Researcher: What is the target, and where on it does the binder sit?

Modeller: It is a nucleoside 2-deoxyribosyltransferase, an enzyme that moves deoxyribose between nucleobases; the chain here may be only one domain of it. The site is near the C-terminus: a helix from about Glu119 to His130, the strand residue Arg112, and the tail from Gly131 to Ala137. That gives a greasy strip around Leu126, Leu127 and Phe135, with polar and positively charged residues around it. Each structure and each effect on binding here is computed, by a prediction model that judges the interface, and none is measured.

Researcher: These are the two chains we start from.
Target: MTRLRIYTASKLHHAELWRQLRQDWPEFDWVSRWPTEHCGNIPDSDTFARWFWMQDIEDVSRCDVCVVFAVGDDHLRGALIEVGAAIALHKTVIVLGQHEDYGTWQWHSSVRRVRDLDELRTTLNLLAKHGVRGFAA
Starting binder: SEAGRRFSSSEVLVLAEALDFALAGEGMTPRAREVLESDDFKRRIYEAAKRGRYGEARRLLRELIEAVEDPFVKRILRKVEAEIEARRRAQ

In silico complex, binder last:
Amino acid sequence: MTRLRIYTASKLHHAELWRQLRQDWPEFDWVSRWPTEHCGNIPDSDTFARWFWMQDIEDVSRCDVCVVFAVGDDHLRGALIEVGAAIALHKTVIVLGQHEDYGTWQWHSSVRRVRDLDELRTTLNLLAKHGVRGFAA
Amino acid sequence: SEAGRRFSSSEVLVLAEALDFALAGEGMTPRAREVLESDDFKRRIYEAAKRGRYGEARRLLRELIEAVEDPFVKRILRKVEAEIEARRRAQ
């Protein structure tokens, strides 16, 4: 059996968190490539911008679970597009961190909220074991 | 009665994970140890499952499932219960 496949969506400056988690949590298949390949750099050309966007959406399509790291008052931009893609593709979405003024998408039946990394790891392990879809709030 | 009892979804999920680990013969996480040390009811479920008292574990788990409001947590607990029942039948 393959490991649970995880796409991570967040502000680009959190790439180091995701790189560390893929080392510390080897039981999961971290399919998002942006934390190691793009490293938060936005290309100057439309060709490179299109290529990075296509790669990110392909990685979302391959995942079982999309994890969104949301903090502070700064609103996510690109990460919310990735969340929308995940919801449309019927992926489970987990919101990690503080979320005070996020939109109604968090109440979609596919979205689960966790408070911290311990709860995230526990929730991911349970999903890997039991294959749970569709959450009600 | 159990009616006034409140269950943290986070702690119930930790119990569910701990049960999976116990059934697989794996060790307890530090977080699971904290949860089980702080809650006699959850500890009773865990100890029954760990010792192979699957009938007792299933009965206690059903009480928890009925008390939990979160549908995700209920669904997880029902899957853990099914695994416990399968082991009971195999004894």
Which parts of the binder touch the site?

Modeller: Mainly its first and last helices. On helix 1, Leu13 and Ala16 pack against the target's Leu126, Glu17 hydrogen-bonds to Thr122 and Asn125, and Asp20 hydrogen-bonds to His130. Asp70, in a loop, forms a salt bridge with Arg112. On helix 5, Phe72 fills the greasy strip, Ile76 packs beside it, and the side chains of Arg75 and Lys79 reach backbone atoms of the target's tail.

Researcher: Take Lys79→Ala, on helix 5. Which is predicted to bind more tightly, the variant or the incumbent?

Modeller: The incumbent, by a large predicted margin, so it stays. Lys79 packs on the target's His130 and hydrogen-bonds to its backbone. With Ala79 the model finds no dependable placement. Alanine is short and has no polar group to replace that hydrogen bond, which probably matters.

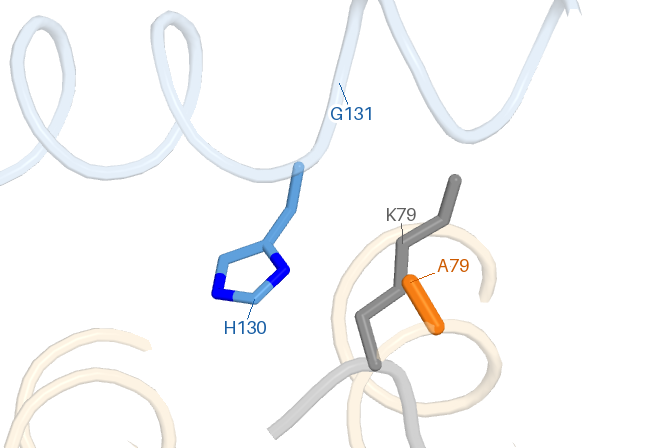
Lys79→Ala, with the old side chain in gray, the new one in orange, and the target's His130 and Gly131 in blue. Only one of the repeated predictions is pictured each time, with dashes for its possible hydrogen bonds; the description keeps to bonds found in a majority of the models.

Researcher: Next is Val14→Ile, on helix 1. Is it expected to raise the affinity?

Modeller: No; no real change is expected, and the incumbent stays. Val14 only grazes the target's Thr122, and Ile14 does the same. The extra carbon seems to find nothing new to touch.

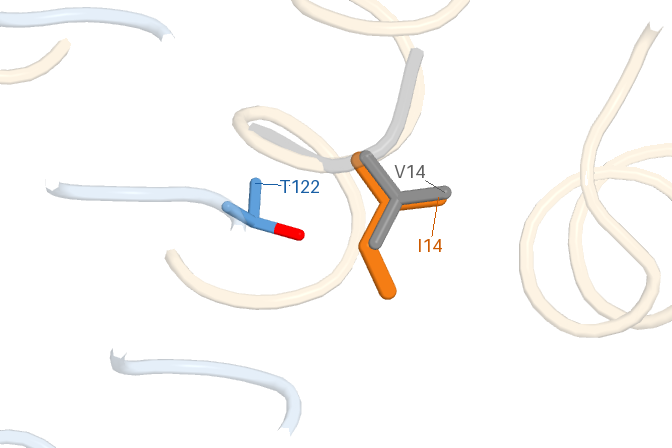
Val14→Ile on helix 1, near the target's Thr122.

Researcher: Now Glu17→Trp, one turn further along that helix. Does the binder hold the target any differently?

Modeller: Yes, it is predicted to lose its hold, and badly. Glu17 hydrogen-bonds to Thr122 and Asn125 and packs on Thr122 and Leu126. No trustworthy pose emerges with Trp17. A bulky, mostly greasy ring can't stand in for a carboxylate between two polar residues, which is a likely reason. The mutation is dropped.

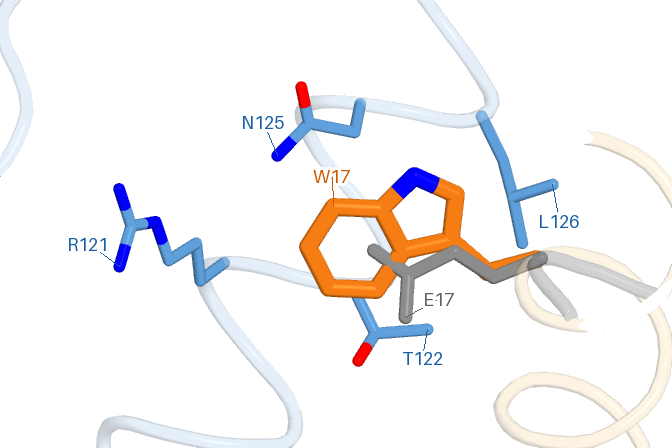
Glu17→Trp beside the target's Arg121, Thr122, Asn125 and Leu126.

Researcher: The next variant has three mutations: Ser9→Ala and Leu13→Glu on helix 1, and Arg75→Glu on helix 5. Does it or the incumbent come out as the tighter binder?

Modeller: The incumbent, with a large predicted gap. Before the change, Ser9 sits at the edge near Arg112, Leu13 packs on Leu126, and Arg75 packs on Val132 and hydrogen-bonds to the backbone of Gly134. Afterwards the interface isn't reliably placed. Putting a charge against Leu126 is a plausible problem, but the three mutations can't be separated. None is kept.

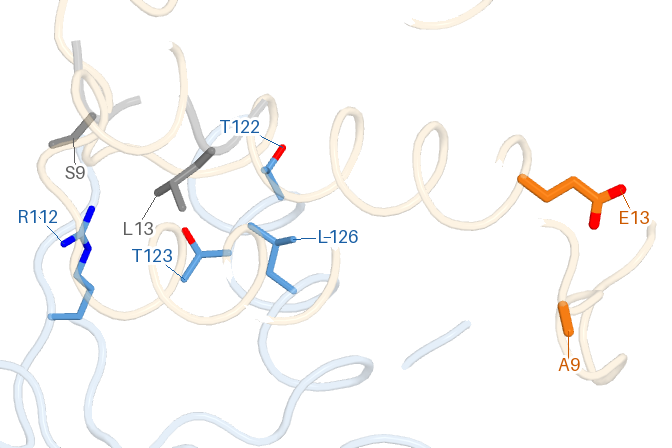
Ser9→Ala and Leu13→Glu, laid onto the earlier design's pose, with the target's Arg112, Thr122, Thr123 and Leu126.

Researcher: Arg53→Asp is in a loop of the binder. Should we expect an increase in affinity?

Modeller: Yes, a clear increase is predicted, and the variant becomes the incumbent, now carrying Asp53. Neither Arg53 nor Asp53 has a steady contact with the target. Elsewhere, Glu17 now packs on Asn125 and Arg75 on Gly134, both modest gains. The site is rich in arginine, so swapping a positive charge for a negative one may help from a distance, but the contacts don't show it.

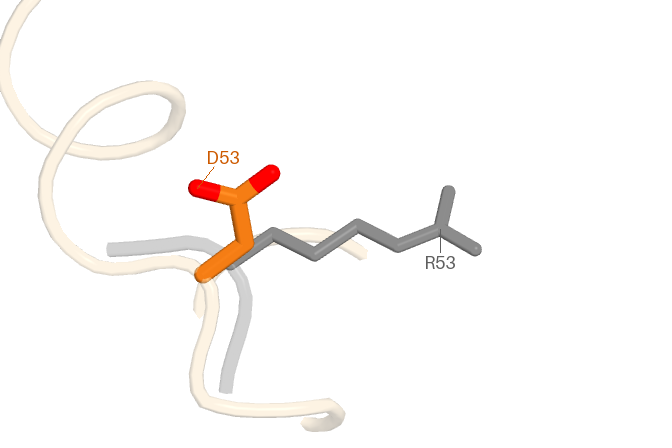
Arg53→Asp in a binder loop, with no target residue close enough to be drawn.

Researcher: On that new incumbent, try Leu13→Phe, Phe72→Tyr and Arg75→Tyr together. Does its grip on the target change?

Modeller: It does, and for the worse: a large loss is predicted. In the incumbent, Leu13 packs on Leu126, Phe72 on Arg112, Leu127 and Phe135, and Arg75 on Gly134 and Phe135. The variant has no pose the model trusts. Replacing Arg75 removes a positive charge, and Tyr72 brings a hydroxyl into a greasy area, but which mutation does the harm is unknown. The incumbent stands.

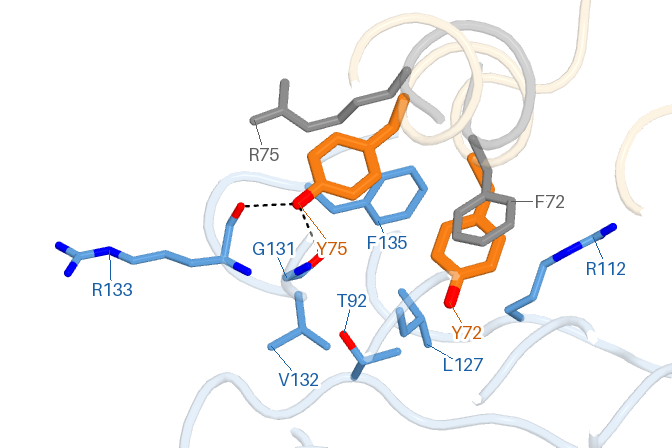
Phe72→Tyr and Arg75→Tyr, with the target's Thr92, Arg112, Leu127, Gly131, Val132, Arg133 and Phe135.

Researcher: Let's put Val14→Ile on the Asp53 incumbent. Which of the two is predicted to bind more tightly?

Modeller: The incumbent, this time by a wide margin. Residue 14 itself still only brushes Thr122. Around it, Ser10 gains a hydrogen bond to Arg115, while Glu17 stops packing on Asn125 and Asp20 on His130. Those shifts are small beside the size of the predicted drop, so the contacts don't fully explain it. Val14 stays.

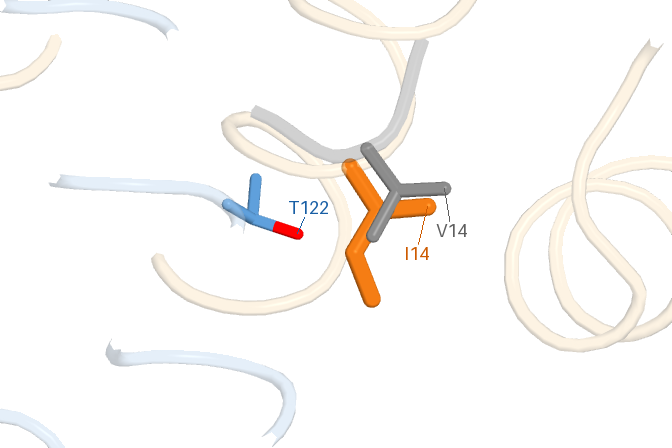
Val14→Ile on the Asp53 design, near the target's Thr122.

Researcher: What about Val14→Ile with Lys42→Tyr, on helix 3, and Lys79→Ala? Is a gain in affinity expected?

Modeller: No, the prediction is roughly level, so the incumbent is retained. Ile14 again skims Thr122, and residue 42 has no steady contact as either Lys or Tyr. Lys79 only packs on His130 in this incumbent, and Ala79 still does. With no hydrogen bond there to lose, alanine may cost less than it did in the starting design. Arg31 gains a salt bridge with Asp118, while Ile76 stops packing on His130.

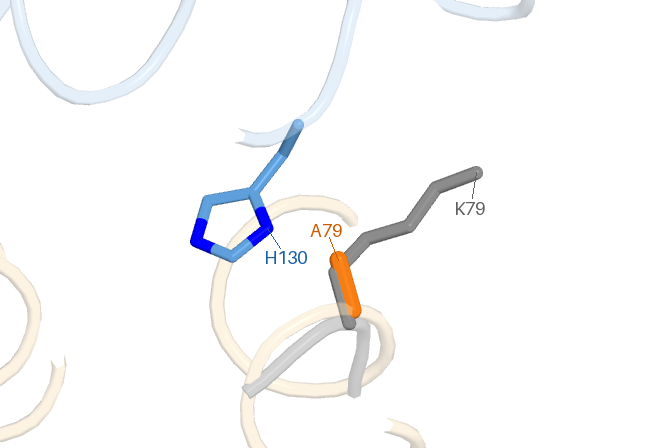
Lys79→Ala from the triple variant, beside the target's His130.

Researcher: Phe72→Leu alone, then, at the start of helix 5. Does the binder hold on any differently?

Modeller: Yes, it is predicted to hold far less well. Phe72 packs on Arg112, Leu127 and Phe135; Leu72 keeps the first two and loses Phe135. Glu17 also loses its hydrogen bond to Asn125, and Arg75 its packing on Gly134. Leucine is greasy but has no aromatic ring to lay against Phe135, which is a likely part of the cost. Phe72 is kept.

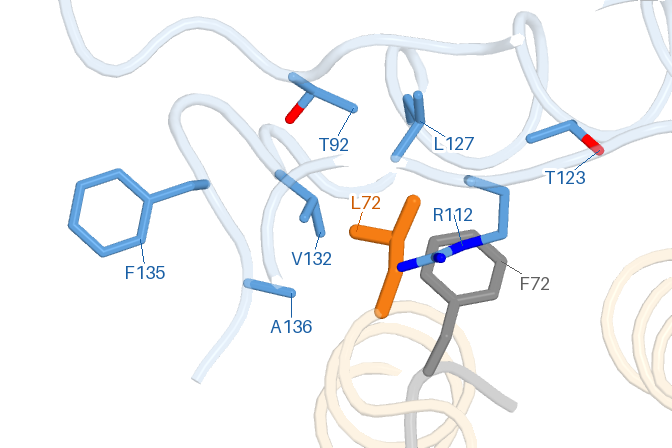
Phe72→Leu, with the target's Thr92, Arg112, Thr123, Leu127, Val132, Phe135 and Ala136.

Researcher: Another triple: Leu13→Tyr, Asp20→Trp and Arg75→Glu. Variant or incumbent, which is the tighter predicted binder?

Modeller: The incumbent, and it isn't close. The variant gives up Leu13's packing on Leu126, Asp20's hydrogen bond to His130 and Arg75's packing on Gly134 and Phe135, and nothing dependable replaces them. Trp20 has no negative charge to offer His130, a possible factor, though the blame can't be divided. The variant is set aside.

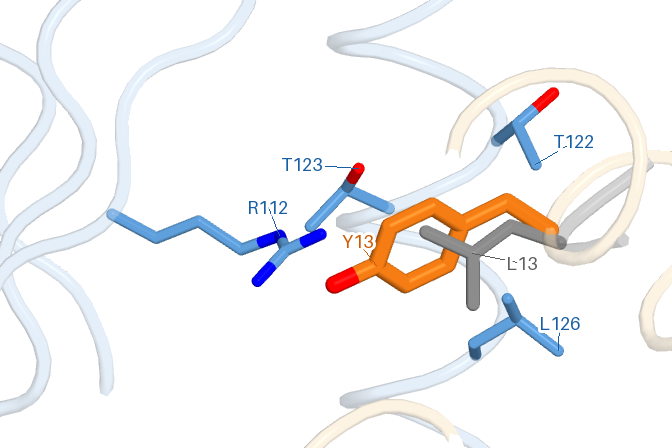
Leu13→Tyr, laid onto the earlier design's pose, with the target's Arg112, Thr122, Thr123 and Leu126.

Researcher: Ile76→Ala, in the middle of the helix 5 contact. Is that expected to improve affinity?

Modeller: No; a large decrease is predicted, and Ile76 remains. It packs on the target's Leu126 and His130, and the model can't settle on a pose with Ala76. Alanine is much smaller, so it probably leaves a gap where the greasy side chain was.

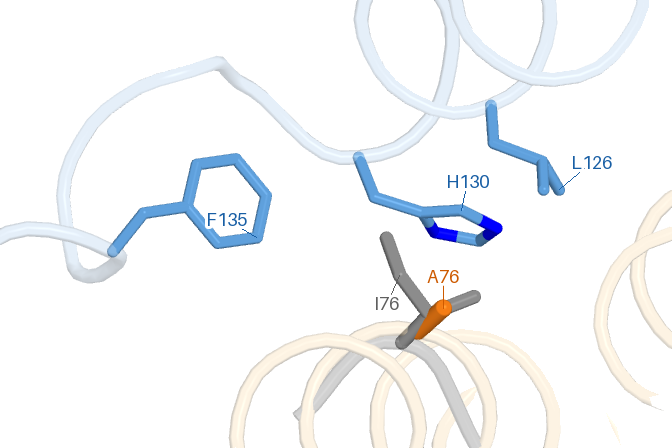
Ile76→Ala, laid onto the earlier design's pose, with the target's Leu126, His130 and Phe135.

Researcher: Now Leu13→Phe, Glu17→Gln and Phe72→Asp in one variant. Any difference in how it holds the target?

Modeller: Yes, a severe predicted loss of hold. All three positions touch the target in the incumbent: Leu13 at Leu126, Glu17 at Thr122, Asn125 and Leu126, and Phe72 at Arg112, Leu127 and Phe135. No confident interface survives. A charged Asp72 in place of a greasy ring is an obvious suspect, but nothing here isolates it. The incumbent is unchanged.

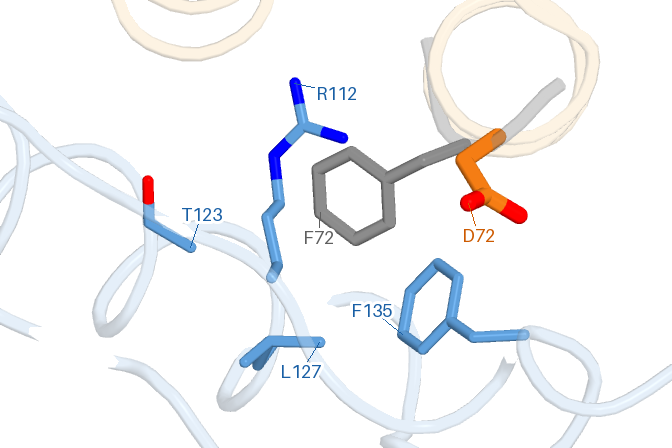
Phe72→Asp, laid onto the earlier design's pose, with the target's Arg112, Thr123, Leu127 and Phe135.

Researcher: Consider Glu17→Trp with Arg75→Lys and Glu83→Tyr. Which binds more tightly by prediction, this or the incumbent?

Modeller: The incumbent, by a large margin. Glu17's hydrogen bonds to Thr122 and Asn125 and Arg75's packing on Gly134 and Phe135 have no reliable counterpart in the variant; Glu83 has no steady contact to lose. Glu17→Trp also fails alone in the starting design, so it may well contribute, but the effects of Lys75 and Tyr83 stay unknown. None of the three is adopted.

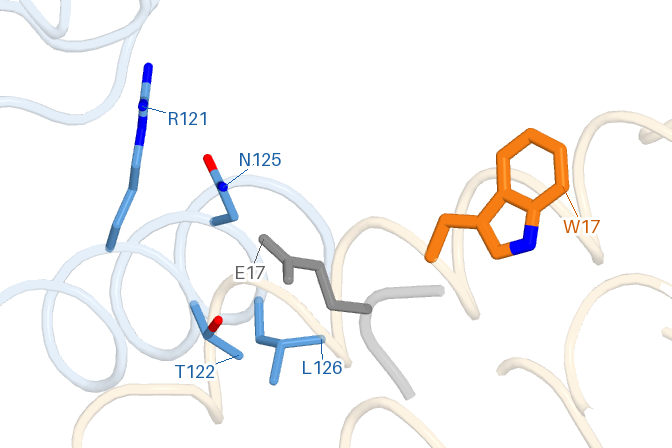
Glu17→Trp, laid onto the earlier design's pose, with the target's Arg121, Thr122, Asn125 and Leu126.

Researcher: Phe72→Tyr by itself. Would you expect higher affinity?

Modeller: No, a decrease is expected, plain but not drastic. Tyr72 still packs on Arg112 and Phe135 but loses Leu127. The ring is retained; the added hydroxyl is polar and probably sits poorly beside a greasy leucine. Phe72 stays.

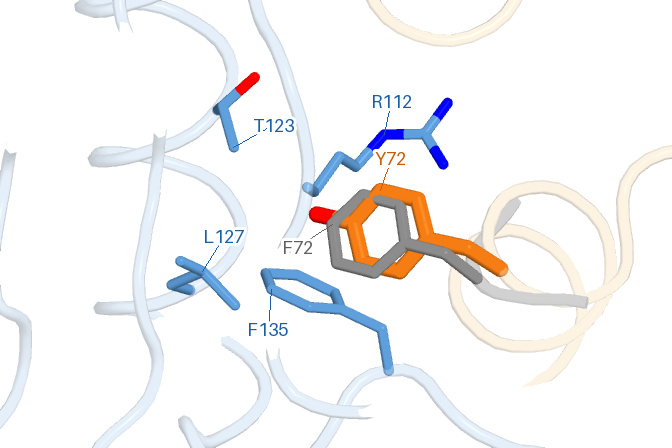
Phe72→Tyr, with the target's Arg112, Thr123, Leu127 and Phe135.

Researcher: Asp20→Glu, Arg75→Val and Glu83→Thr together: does the binder's hold shift?

Modeller: Yes, it weakens greatly in the prediction, and the incumbent carries on. Glu20 keeps the hydrogen bond to His130 but packs on Lys129 instead of His130. Val75 keeps Phe135 and loses Gly134, a likely result of its shorter side chain. Thr83 just reaches His130, and Ile76 no longer packs there. Ser10 gains a hydrogen bond to Arg115 and Lys79 packs on Phe135, yet these don't make up the difference. The share of each mutation is unclear.

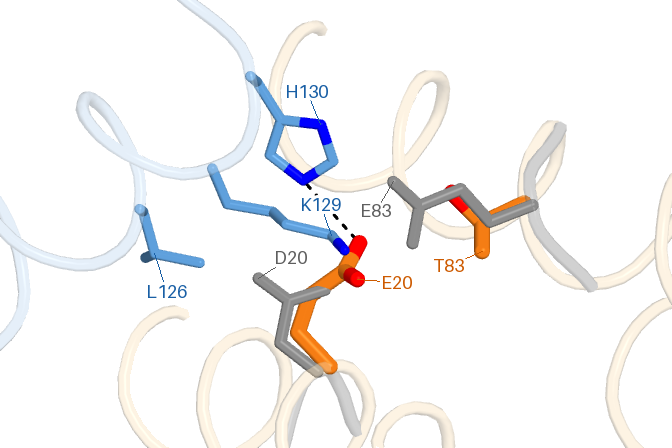
Asp20→Glu and Glu83→Thr, with the target's Leu126, Lys129 and His130.

Researcher: Next, Glu11→Asp on helix 1 with Lys42→Tyr and Lys79→Ala. Is the variant or the incumbent predicted to be tighter?

Modeller: The variant, by a clear margin. It becomes the incumbent, carrying Asp11, Tyr42, Asp53 and Ala79. Positions 11 and 42 have no steady contact before or after, and Ala79 packs on His130 as Lys79 does. The one visible gain is a hydrogen bond from Arg75's side chain to the backbone of Arg133. That may help, but the contacts don't show how the mutations produce it, and no single one can take the credit.

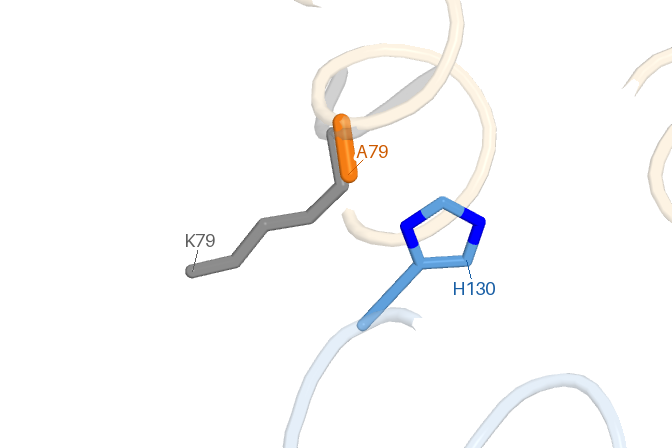
Lys79→Ala from the triple variant with Glu11→Asp and Lys42→Tyr, beside the target's His130.

Researcher: On this incumbent, Phe72→Asn. Does predicted affinity go up?

Modeller: No, it falls a long way, and the mutation is rejected. Phe72 packs on Arg112, Thr123, Leu127 and Phe135, and its backbone hydrogen-bonds to the backbone of Phe135. Asn72 keeps only the packing on Phe135. Arg75 also loses its hydrogen bond to the backbone of Gly134, while Ile76 gains packing on Phe135. A small polar side chain probably can't cover this greasy patch.

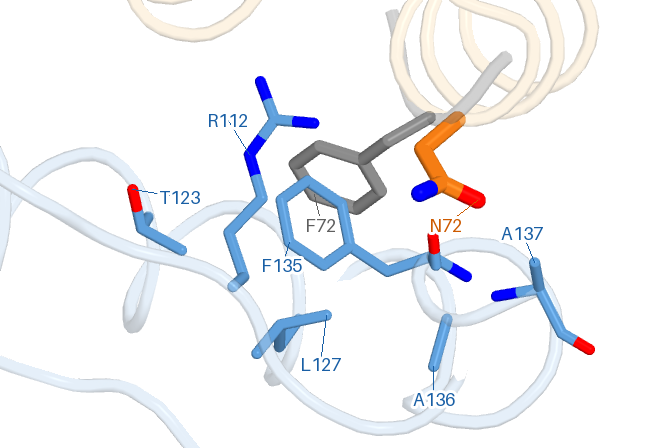
Phe72→Asn, with the target's Arg112, Thr123, Leu127, Phe135, Ala136 and Ala137.

Researcher: And Ala16→Ile, Glu17→Gln and Val73→Trp? Does the binder keep its hold?

Modeller: It doesn't; a large loss is predicted, and the incumbent remains. Ala16 and Val73 only graze Leu126 and Arg112, while Glu17 makes its usual hydrogen bonds to Thr122 and Asn125. The variant has no well-defined pose. Ile16 and Trp73 are both much larger than what they replace, so crowding is possible, as is the loss of Glu17's charge. The three can't be told apart.

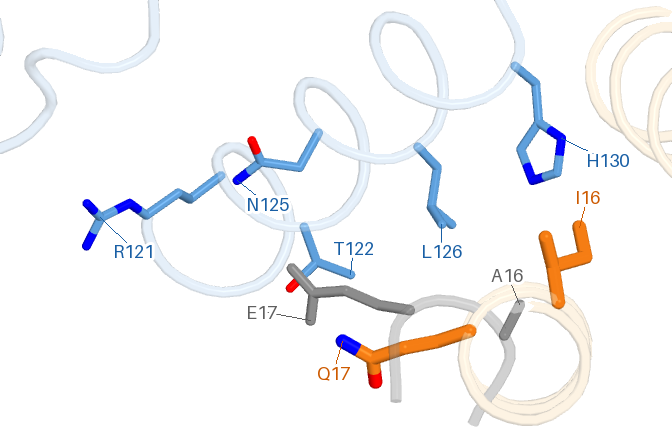
Ala16→Ile and Glu17→Gln, with the target's Arg121, Thr122, Asn125, Leu126 and His130.

Researcher: Which design is the overall best, then?

Modeller: The one with Glu11→Asp, Lys42→Tyr, Arg53→Asp and Lys79→Ala, predicted to bind far better than the starting design.
Final binder: SEAGRRFSSSDVLVLAEALDFALAGEGMTPRAREVLESDDFYRRIYEAAKRGDYGEARRLLRELIEAVEDPFVKRILRAVEAEIEARRRAQ

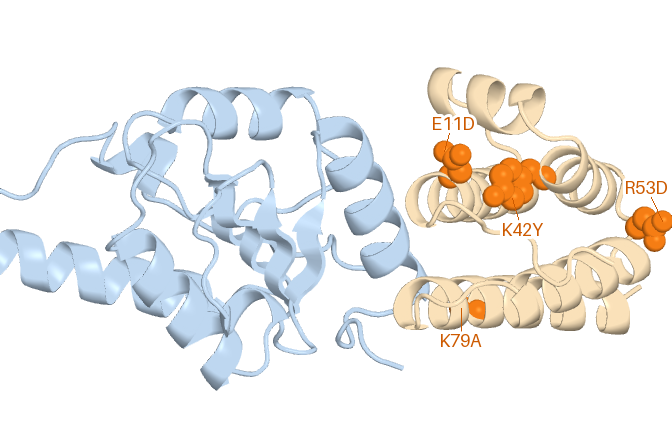
The whole final complex, target in pale blue and binder in pale orange, with the side chains that differ from the start as orange spheres.

Researcher: What does this target want from a binder?

Modeller: The predictions favor a greasy core with polar contacts around it. Position 72 needs phenylalanine: Leu, Asn and, less severely, Tyr each lose ground alone, so both the ring and its greasiness seem to count. Position 76 needs a sizeable greasy side chain against Leu126 and His130, since Ala alone fails badly.

Position 17 favors glutamate, facing Thr122 and Asn125. Trp fails there alone; Gln fails only in company, so its own effect is open. Leu13 against Leu126, Asp20 at His130 and Arg75 along the tail's backbone also look worth keeping, with less certainty, because their replacements are only tried in groups. Asp70's salt bridge with Arg112 is never tested.

Position 79 depends on context: alanine is costly in the starting design, yet is tolerated later alongside other mutations. Val14 is best left alone, as Ile never brings a clear gain. Away from the contacts, Arg53→Asp helps by itself, so positions outside the interface deserve attention too. What to avoid most is a polar or undersized side chain in the greasy core, or a bulky ring in place of Glu17.